# Shaping a nanobody against a bacterial SCP-2 sterol transfer family protein

The starting design is a nanobody that meets its target, a bacterial SCP-2 sterol transfer family protein, with all three binding loops. CDR1 and CDR2 lie against strands and a loop bearing aromatic and acidic side chains, while CDR3 reaches from the strands toward neighboring helices.

Target sequence: MSLKLFSEPWIKKLQQLWNEDPKMLKNLQKIDFYSYIGYGLKGEEHPRAFIYVDNGKVVEASEWDGEALNWDLRADRGSWENWLKEGFGLAHLGKAVTTGELVFVSGDYRQMVRNVRLSLPFLRHFELMAKIKTDYNV

Starting nanobody: EVQLVESGGGLVQAGGSLRLSCAASGSNYRLIGPRWYRQAPGKQRELVASITSRGITDYVDSVKGRFTISRDNAENTLYLQMNSLKPEDTAVYYCWDIAPNNPLERYWGQGTQVTVSS

Predicted complex (target, then binder):
């Protein structure tokens, strides 16, 4: 059964897939990665879901309920669907952030795109999202 | 610019209590995933306690049952209640948080000295 994009069960599934990926964990632990990352749609006042990453591991994942975030990522529903179904590589990321198809409501995308130790795990977490059987009608 | 400012340290006899506070100063910064660290003379800085946005806490084994981390979102302040203090708890205690716009950037407080006499 598919999970609604950015719903509680959806974001919990991302947490599971992330924490089961040894390459993701190892690469993020090398840079001591800590972040609260929100996800949602353009035009909405608030993100729909968040994860908290503590030294590379997702230790919280839930629907957003007022948490402070250092990255808050928004795109149109169709963009999320296209990226997760068709693939999202480094060229797609560069175009998406510069054209505003992917919006950082908080966070500075330039810090991430200029550092392969951040941009490669960023792309990989989109690959993890793509493994979730997703209902994009949200 | 964000600054984390610790207070509440001091000299206390073994068995006593102290309450440390860490206030975020600077415009519109809210604590994200704050932590307490400590560094005893001649030792590496170690994690003491952490608290998530949903209130999930974790502690180093040596302080479990004696220390309580908490946060007050309205006051944008992190606390460490330290009970049953031991001479081994003597250290400089530091507040720590992740940066709002760069996940590789960290904020550290200047530290507050805790000294536990026998």

Residues are numbered sequentially along each chain, without an antibody numbering scheme. Every structure here, and every gain, loss or lack of change, is a computed estimate rather than a measurement.

## Arg106Lys

In CDR3, Arg106 forms a salt bridge with the target's Asp32, hydrogen-bonds to that residue's backbone and rests against target Tyr34. What happens when lysine takes its place?

Predicted binding is improved, and Lys106 is carried forward. It keeps the backbone hydrogen bond and lies against Asp32 and Tyr34, but the salt bridge disappears, as does a contact between binder Ile98 and target Ser35. These contacts do not explain the gain.

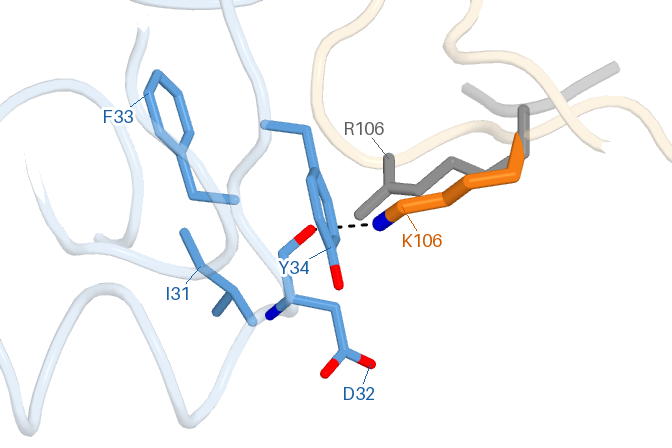
Arg106Lys beside target Ile31, Asp32, Phe33 and Tyr34, with the old side chain in gray, the new one in orange and target residues in blue. Only one of the repeated predictions is pictured each time, with dashes for its possible hydrogen bonds; the text goes by what most predictions agree on, which may be fewer bonds.

## Asn101Arg

Asn101 in CDR3 only grazes the target's Gln111. Does a long, positively charged arginine make a difference here?

Predicted binding is essentially unchanged, so Asn101 stays. The arginine brushes target Trp71, Asp108 and Gln111 without forming a salt bridge, which suggests that this position lies at the fringe of the interface.

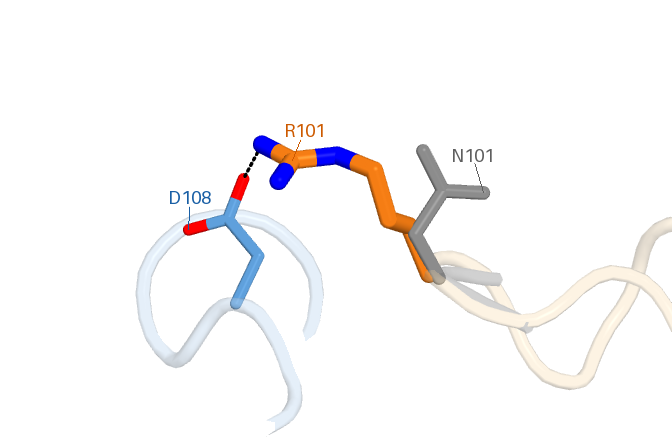
Asn101Arg shown with target Asp108.

## Arg54Trp and Pro100Gln

Arg54 in CDR2 lies against target Phe50, Glu60 and Glu67, forms a salt bridge with Glu67, and hydrogen-bonds to Ser62 and the backbone of Glu63. Pro100 in CDR3 bonds through its backbone to target Asn70. How does a variant with tryptophan at 54 and glutamine at 100 fare?

Predicted affinity is far lower, and neither substitution is kept. The variant cannot be placed reliably on the target, so its contacts are unknown. Losing an arginine so well matched to an acidic patch is a plausible cause, but removing proline may also loosen CDR3, and the effects cannot be separated.

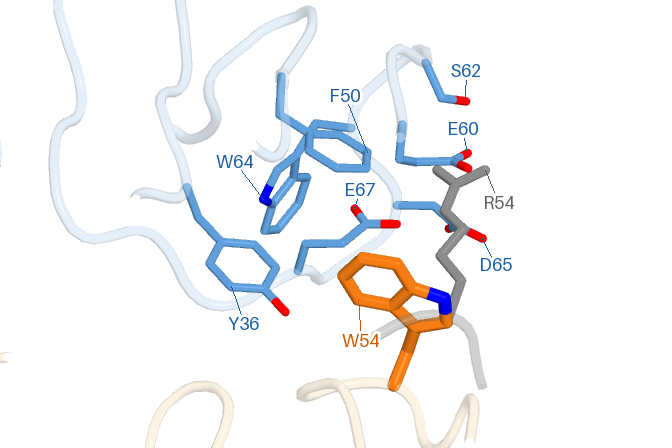
Arg54Trp among target residues including Phe50, Glu60, Ser62 and Glu67.

## Asn102Asp

In the best design so far, Asn102 of CDR3 makes only glancing contact with target Gln111. What follows from changing it to aspartate, similar in shape but negatively charged?

The substitution is computed to be about neutral and is not adopted. Asp102 sits more closely against Gln111, but apparently neither that contact nor the charge brings a net benefit.

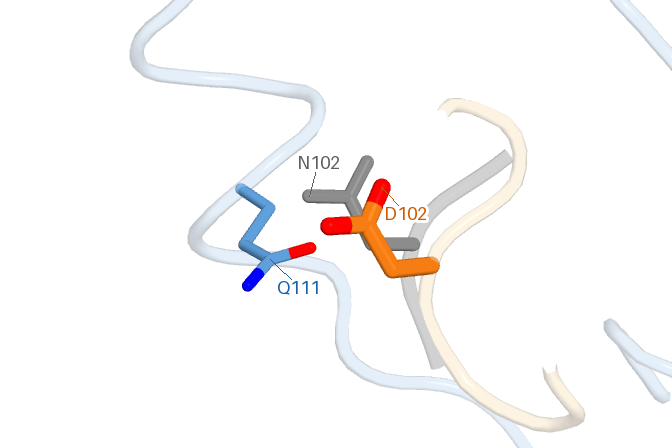
Asn102Asp next to target Gln111.

## Asn101Arg and Asn102Asp

Both of these CDR3 asparagines lightly touch target Gln111. Do their substitutions behave differently when combined?

Predicted affinity stays about the same, and both asparagines remain. Arg101 skims target Gly107 and Asp108, while Asp102 rests on Gln111. There is no sign that the neighboring opposite charges cooperate.

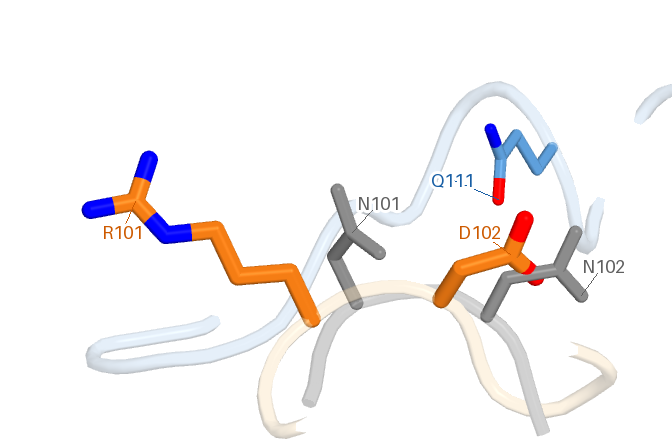
Asn101Arg and Asn102Asp with target Gln111.

## Gly33Ala and Pro103Val

Gly33 in CDR1 scarcely reaches target Tyr36 and Tyr52, while Pro103 in CDR3 sits against the hydrophobic target residues Phe33, Trp71 and Leu118. What do alanine at 33 and valine at 103 do together?

This variant is expected to be a stronger binder and becomes the best design so far. The methyl group of Ala33 meets Tyr52. Val103 retains the hydrophobic contacts and adds a backbone hydrogen bond to target Gln111, although binder Arg35 loses its hydrogen bond to target Tyr34.

Alanine may fill a small gap, and valine offers a backbone NH that proline lacks. Either or both could account for the gain.

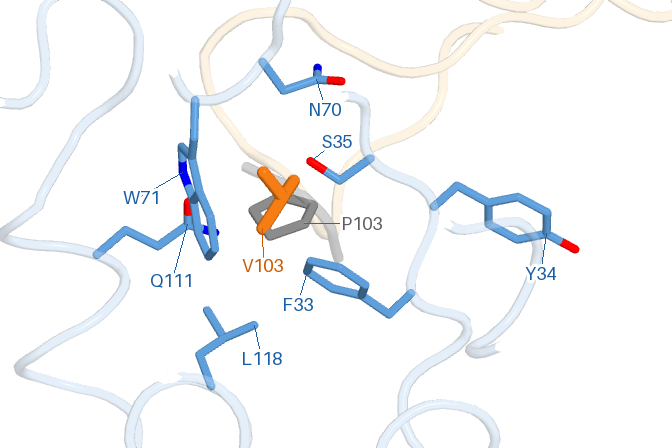
Pro103Val among target residues including Phe33, Trp71, Gln111 and Leu118.

## Arg35Thr and Leu104Met

Arg35 in CDR1 leans on target Tyr34 and forms a salt bridge with target Asp54. Leu104 in CDR3 nestles against the target's Ile31 and Leu118, both in helices. What is the effect of threonine at 35 with methionine at 104?

The pair is computed to be strongly unfavorable and is set aside. No dependable model of the complex emerges. Threonine cannot supply the salt bridge, and methionine may fit the helices differently from leucine, but the loss cannot be assigned to either alone.

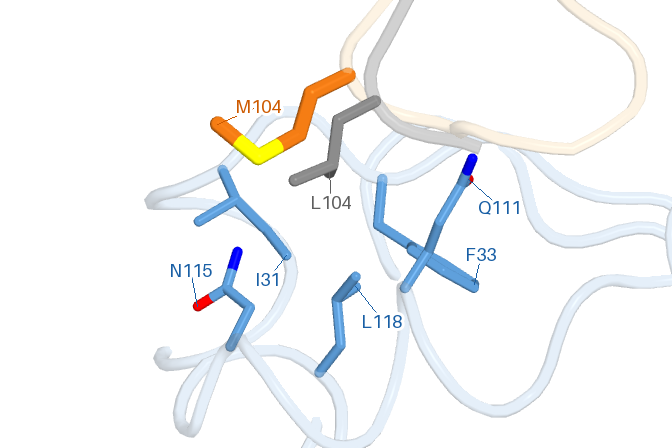
Leu104Met with target Ile31, Phe33, Gln111, Asn115 and Leu118.

## Leu104Thr

What if binder Leu104 alone changes, presenting a smaller, more polar threonine to target Ile31 and Leu118?

Predicted binding is greatly reduced, so leucine stays. Thr104 hardly reaches Ile31 and loses Leu118. Binder Asn102 and Val103 also lose their hydrogen bonds to target Gln111, although binder Ser53 gains one to target Tyr36. Leucine's fit against this hydrophobic patch probably helps hold the neighboring stretch of CDR3 in place.

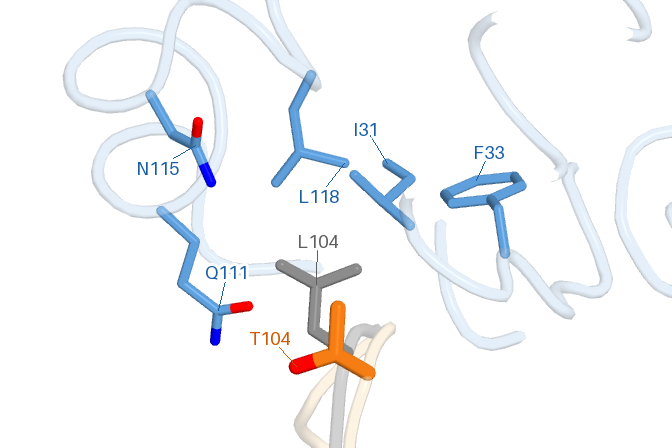
Leu104Thr with nearby target residues, including Ile31, Gln111 and Leu118.

## Ser53His

Ser53 in CDR2 touches target Tyr36 and Glu67 and hydrogen-bonds to Tyr36 through its own backbone. How does a bulkier histidine compare?

Predicted binding is about unchanged, and serine is retained. His53 makes the same contacts, so its ring seems to find room without adding anything useful.

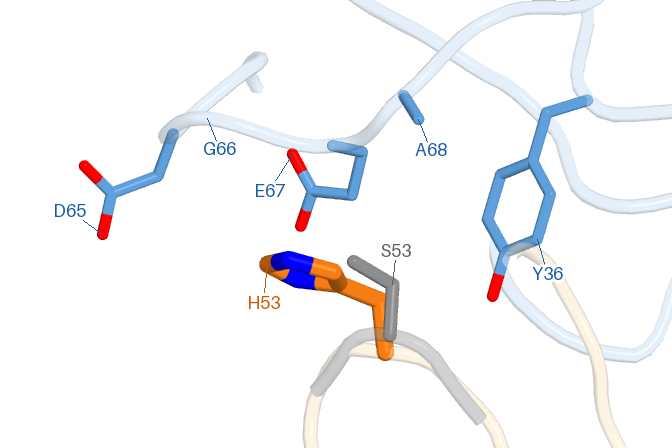
Ser53His beside target Tyr36 and the stretch from Asp65 to Ala68.

## Leu104Ile

Isoleucine matches leucine in size and is similarly hydrophobic, but it branches closer to the backbone. What happens when it replaces binder Leu104 against target Ile31 and Leu118?

The variant is expected to be a much weaker binder, and Leu104 is kept. Ile104 only skims both partners. As with threonine, binder Asn102 and Val103 lose their hydrogen bonds to target Gln111, while binder Ser53 gains one to target Tyr36. Threonine and isoleucine both branch at the beta carbon, which suggests that the site depends on leucine's shape and that hydrophobicity alone is insufficient.

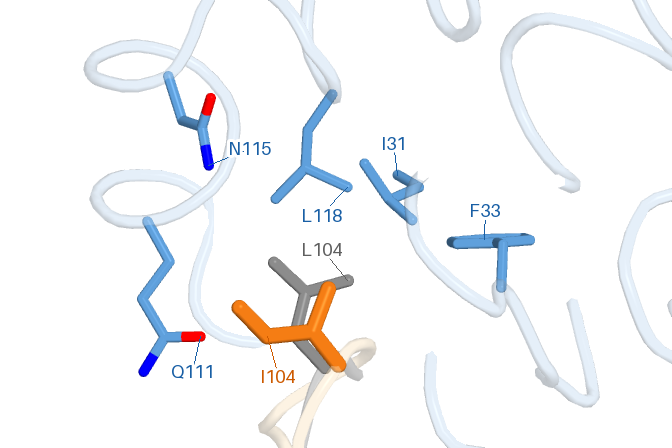
Leu104Ile shown with target Ile31, Phe33, Gln111, Asn115 and Leu118.

## Ser53Arg

Binder Ser53 lies against target Tyr36 and the acidic Glu67. How does the interface respond to arginine here?

Predicted affinity is lower, and Ser53 remains. Arg53 keeps the backbone bond to Tyr36 and adds a hydrogen bond to the backbone of target Gly66, but it touches Glu67 without forming a salt bridge. It also gives up the packing against Tyr36 that serine and histidine share, and binder Val103 loses its bond to target Gln111. Those losses may outweigh the new bond.

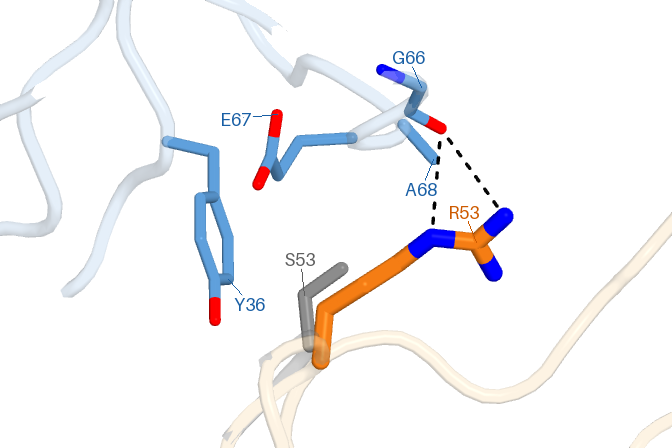
Arg53 replacing binder Ser53 near target Tyr36, Gly66, Glu67 and Ala68.

## Lys106Arg

Lys106 in CDR3 now hydrogen-bonds to the backbone of target Asp32 and rests on target Tyr34. What does returning to arginine do with Ala33 and Val103 present in the binder?

The reversal is computed to be unfavorable, so lysine stays. Arg106 keeps the backbone bond and regains the Asp32 salt bridge, but it loses contact with Tyr34. Binder Ser53 gains a hydrogen bond to target Tyr36 and loses contact with target Glu67. Both comparisons favor lysine for reasons that remain unclear, showing that an extra salt bridge need not improve predicted binding.

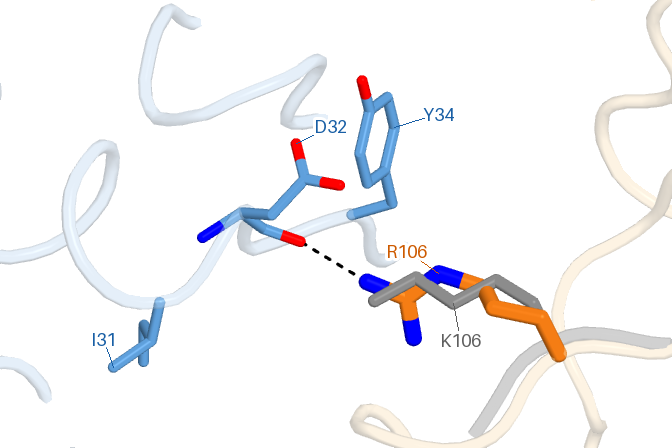
Lys106Arg beside target Ile31, Asp32 and Tyr34.

## Ile32Arg

Ile32 in CDR1 makes a hydrophobic contact with target Tyr36. What comes of exchanging it for a longer, charged arginine?

Predicted binding is greatly improved, making this the best design so far. Arg32 preserves the Tyr36 contact, extends to target Ala68 and hydrogen-bonds to the backbone of target Leu69. Nearby, binder Arg30 now touches Ala68 and bonds to the backbone of target Gly66, while the backbone of binder Arg54 bonds to target Glu60.

Arginine's hydrocarbon stem probably takes over isoleucine's role while its polar tip reaches the target loop, helping CDR1 settle there.

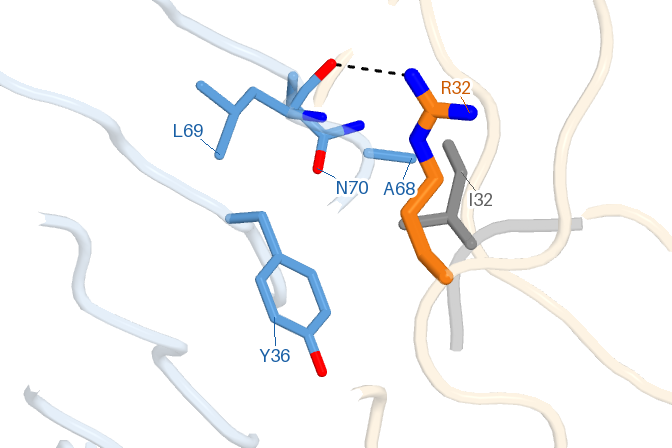
Ile32Arg with target Tyr36, Ala68, Leu69 and Asn70.

## Arg32Lys

Binder Arg32 lies along target Tyr36 and Ala68 and bonds to the Leu69 backbone. How does lysine, with the same charge, compare?

Predicted affinity is lower with lysine, and Arg32 is retained. Lys32 touches target Tyr36, Ala68, Leu69 and Asn70 but lacks the hydrogen bond. Isoleucine lacks it too, so arginine's advantage likely comes from the reach and bonding geometry of its guanidinium group more than from charge alone.

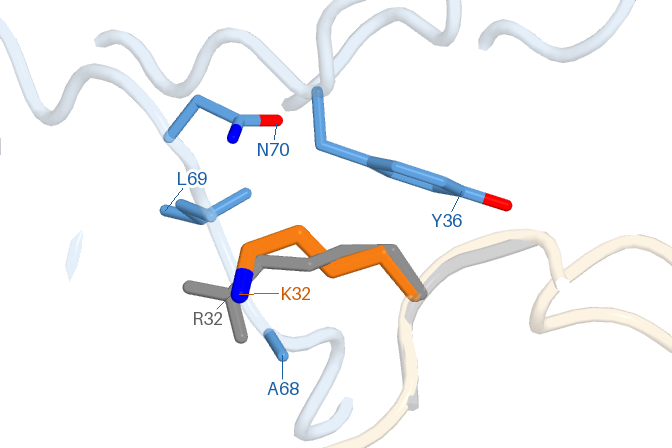
Arg32Lys alongside target Tyr36, Ala68, Leu69 and Asn70.

## Trp96Glu

At the base of CDR3, Trp96 rests against target Tyr34. What happens when glutamate replaces this large aromatic residue?

Predicted binding is sharply reduced, and tryptophan stays. Glu96 still touches Tyr34 and even hydrogen-bonds to it. Binder Arg35 gains a salt bridge with target Asp32, and the backbones of binder Asn101 and target Asp108 form a hydrogen bond. However, binder Lys106 loses its bond to Asp32, and binder Ser53 and Arg54 no longer pack against target Glu67.

The new polar contacts probably cannot make up for losing a broad aromatic surface and placing a negative charge near an acidic face.

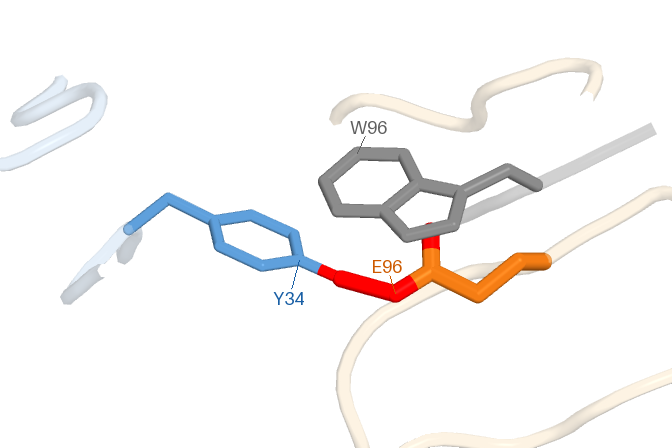
Trp96Glu next to target Tyr34.

## Ser53His and Asn102Leu

Binder Ser53 contacts target Tyr36 and Glu67, and binder Asn102 now hydrogen-bonds to target Gln111. What results from pairing histidine at 53 with leucine at 102?

This variant is expected to be a weaker binder and is not carried forward. His53 keeps serine's contacts, whereas Leu102 merely brushes Gln111. Binder Ile98 and Val103 gain packing with target Tyr52 and Gln111, respectively, while binder Arg54 and Leu104 lose theirs with target Glu67 and Leu118.

Histidine alone is neutral in an earlier design, so the loss of a polar side chain at 102 is the likelier cause, though Asn102Leu is never tried alone.

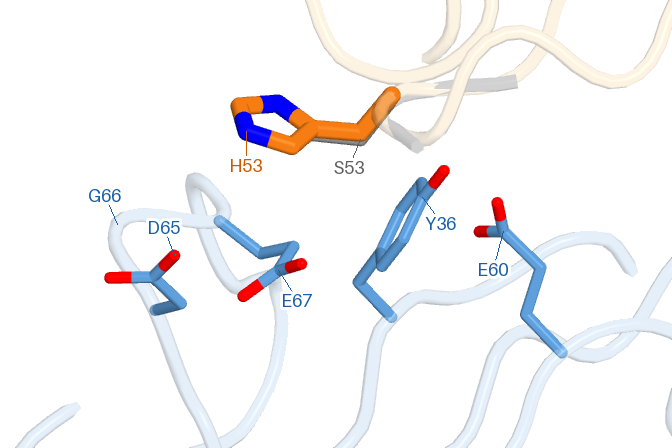
Ser53His with target Tyr36, Glu60, Asp65, Gly66 and Glu67.

## The final design: Ile32Arg, Gly33Ala, Pro103Val and Arg106Lys

The best design overall carries these four substitutions. Its predicted affinity is far higher than that of the starting nanobody, and its interface is modelled with confidence.

Final sequence: EVQLVESGGGLVQAGGSLRLSCAASGSNYRLRAPRWYRQAPGKQRELVASITSRGITDYVDSVKGRFTISRDNAENTLYLQMNSLKPEDTAVYYCWDIAPNNVLEKYWGQGTQVTVSS

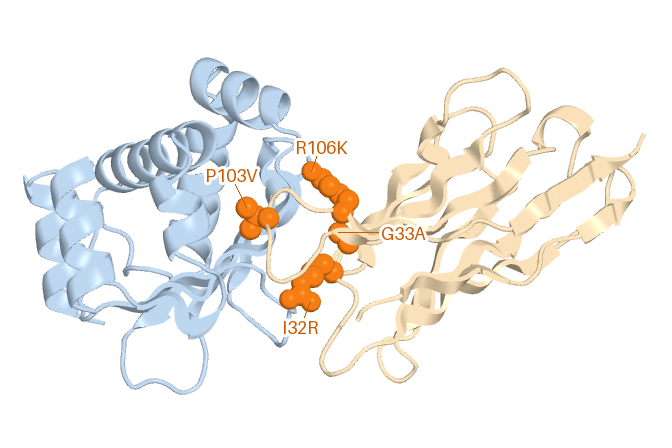
The whole final complex, with the target in pale blue, the binder in pale orange and the side chains that differ from the start as orange spheres.

## What this target wants from a binder

In CDR1, the predictions favor arginine at 32, which both covers target Tyr36 and bonds to the backbone of target Leu69. Alanine at 33, against target Tyr52, is favored jointly with valine at 103 in CDR3, against target Phe33, Trp71 and Leu118.

Elsewhere in CDR3, they favor leucine at 104 for target Ile31 and Leu118, tryptophan at 96 for target Tyr34, and lysine over arginine at 106. A small polar residue at 102 appears to suit target Gln111.

The modelled interface also pairs binder Arg35 and Arg54 with target Asp54 and Glu67, respectively. Both arginines seem worth preserving, although each is replaced only alongside another substitution. There is more freedom at binder position 101, which accepts asparagine or arginine, and at 53, which accepts serine or histidine.

The predictions argue against beta-branched residues at 104, glutamate at 96, arginine at 53 and lysine in place of Arg32. Overall, they favor well-fitted hydrophobic side chains on the target's aromatic and helical surfaces, with positive residues placed where they can form specific bonds without sacrificing that fit.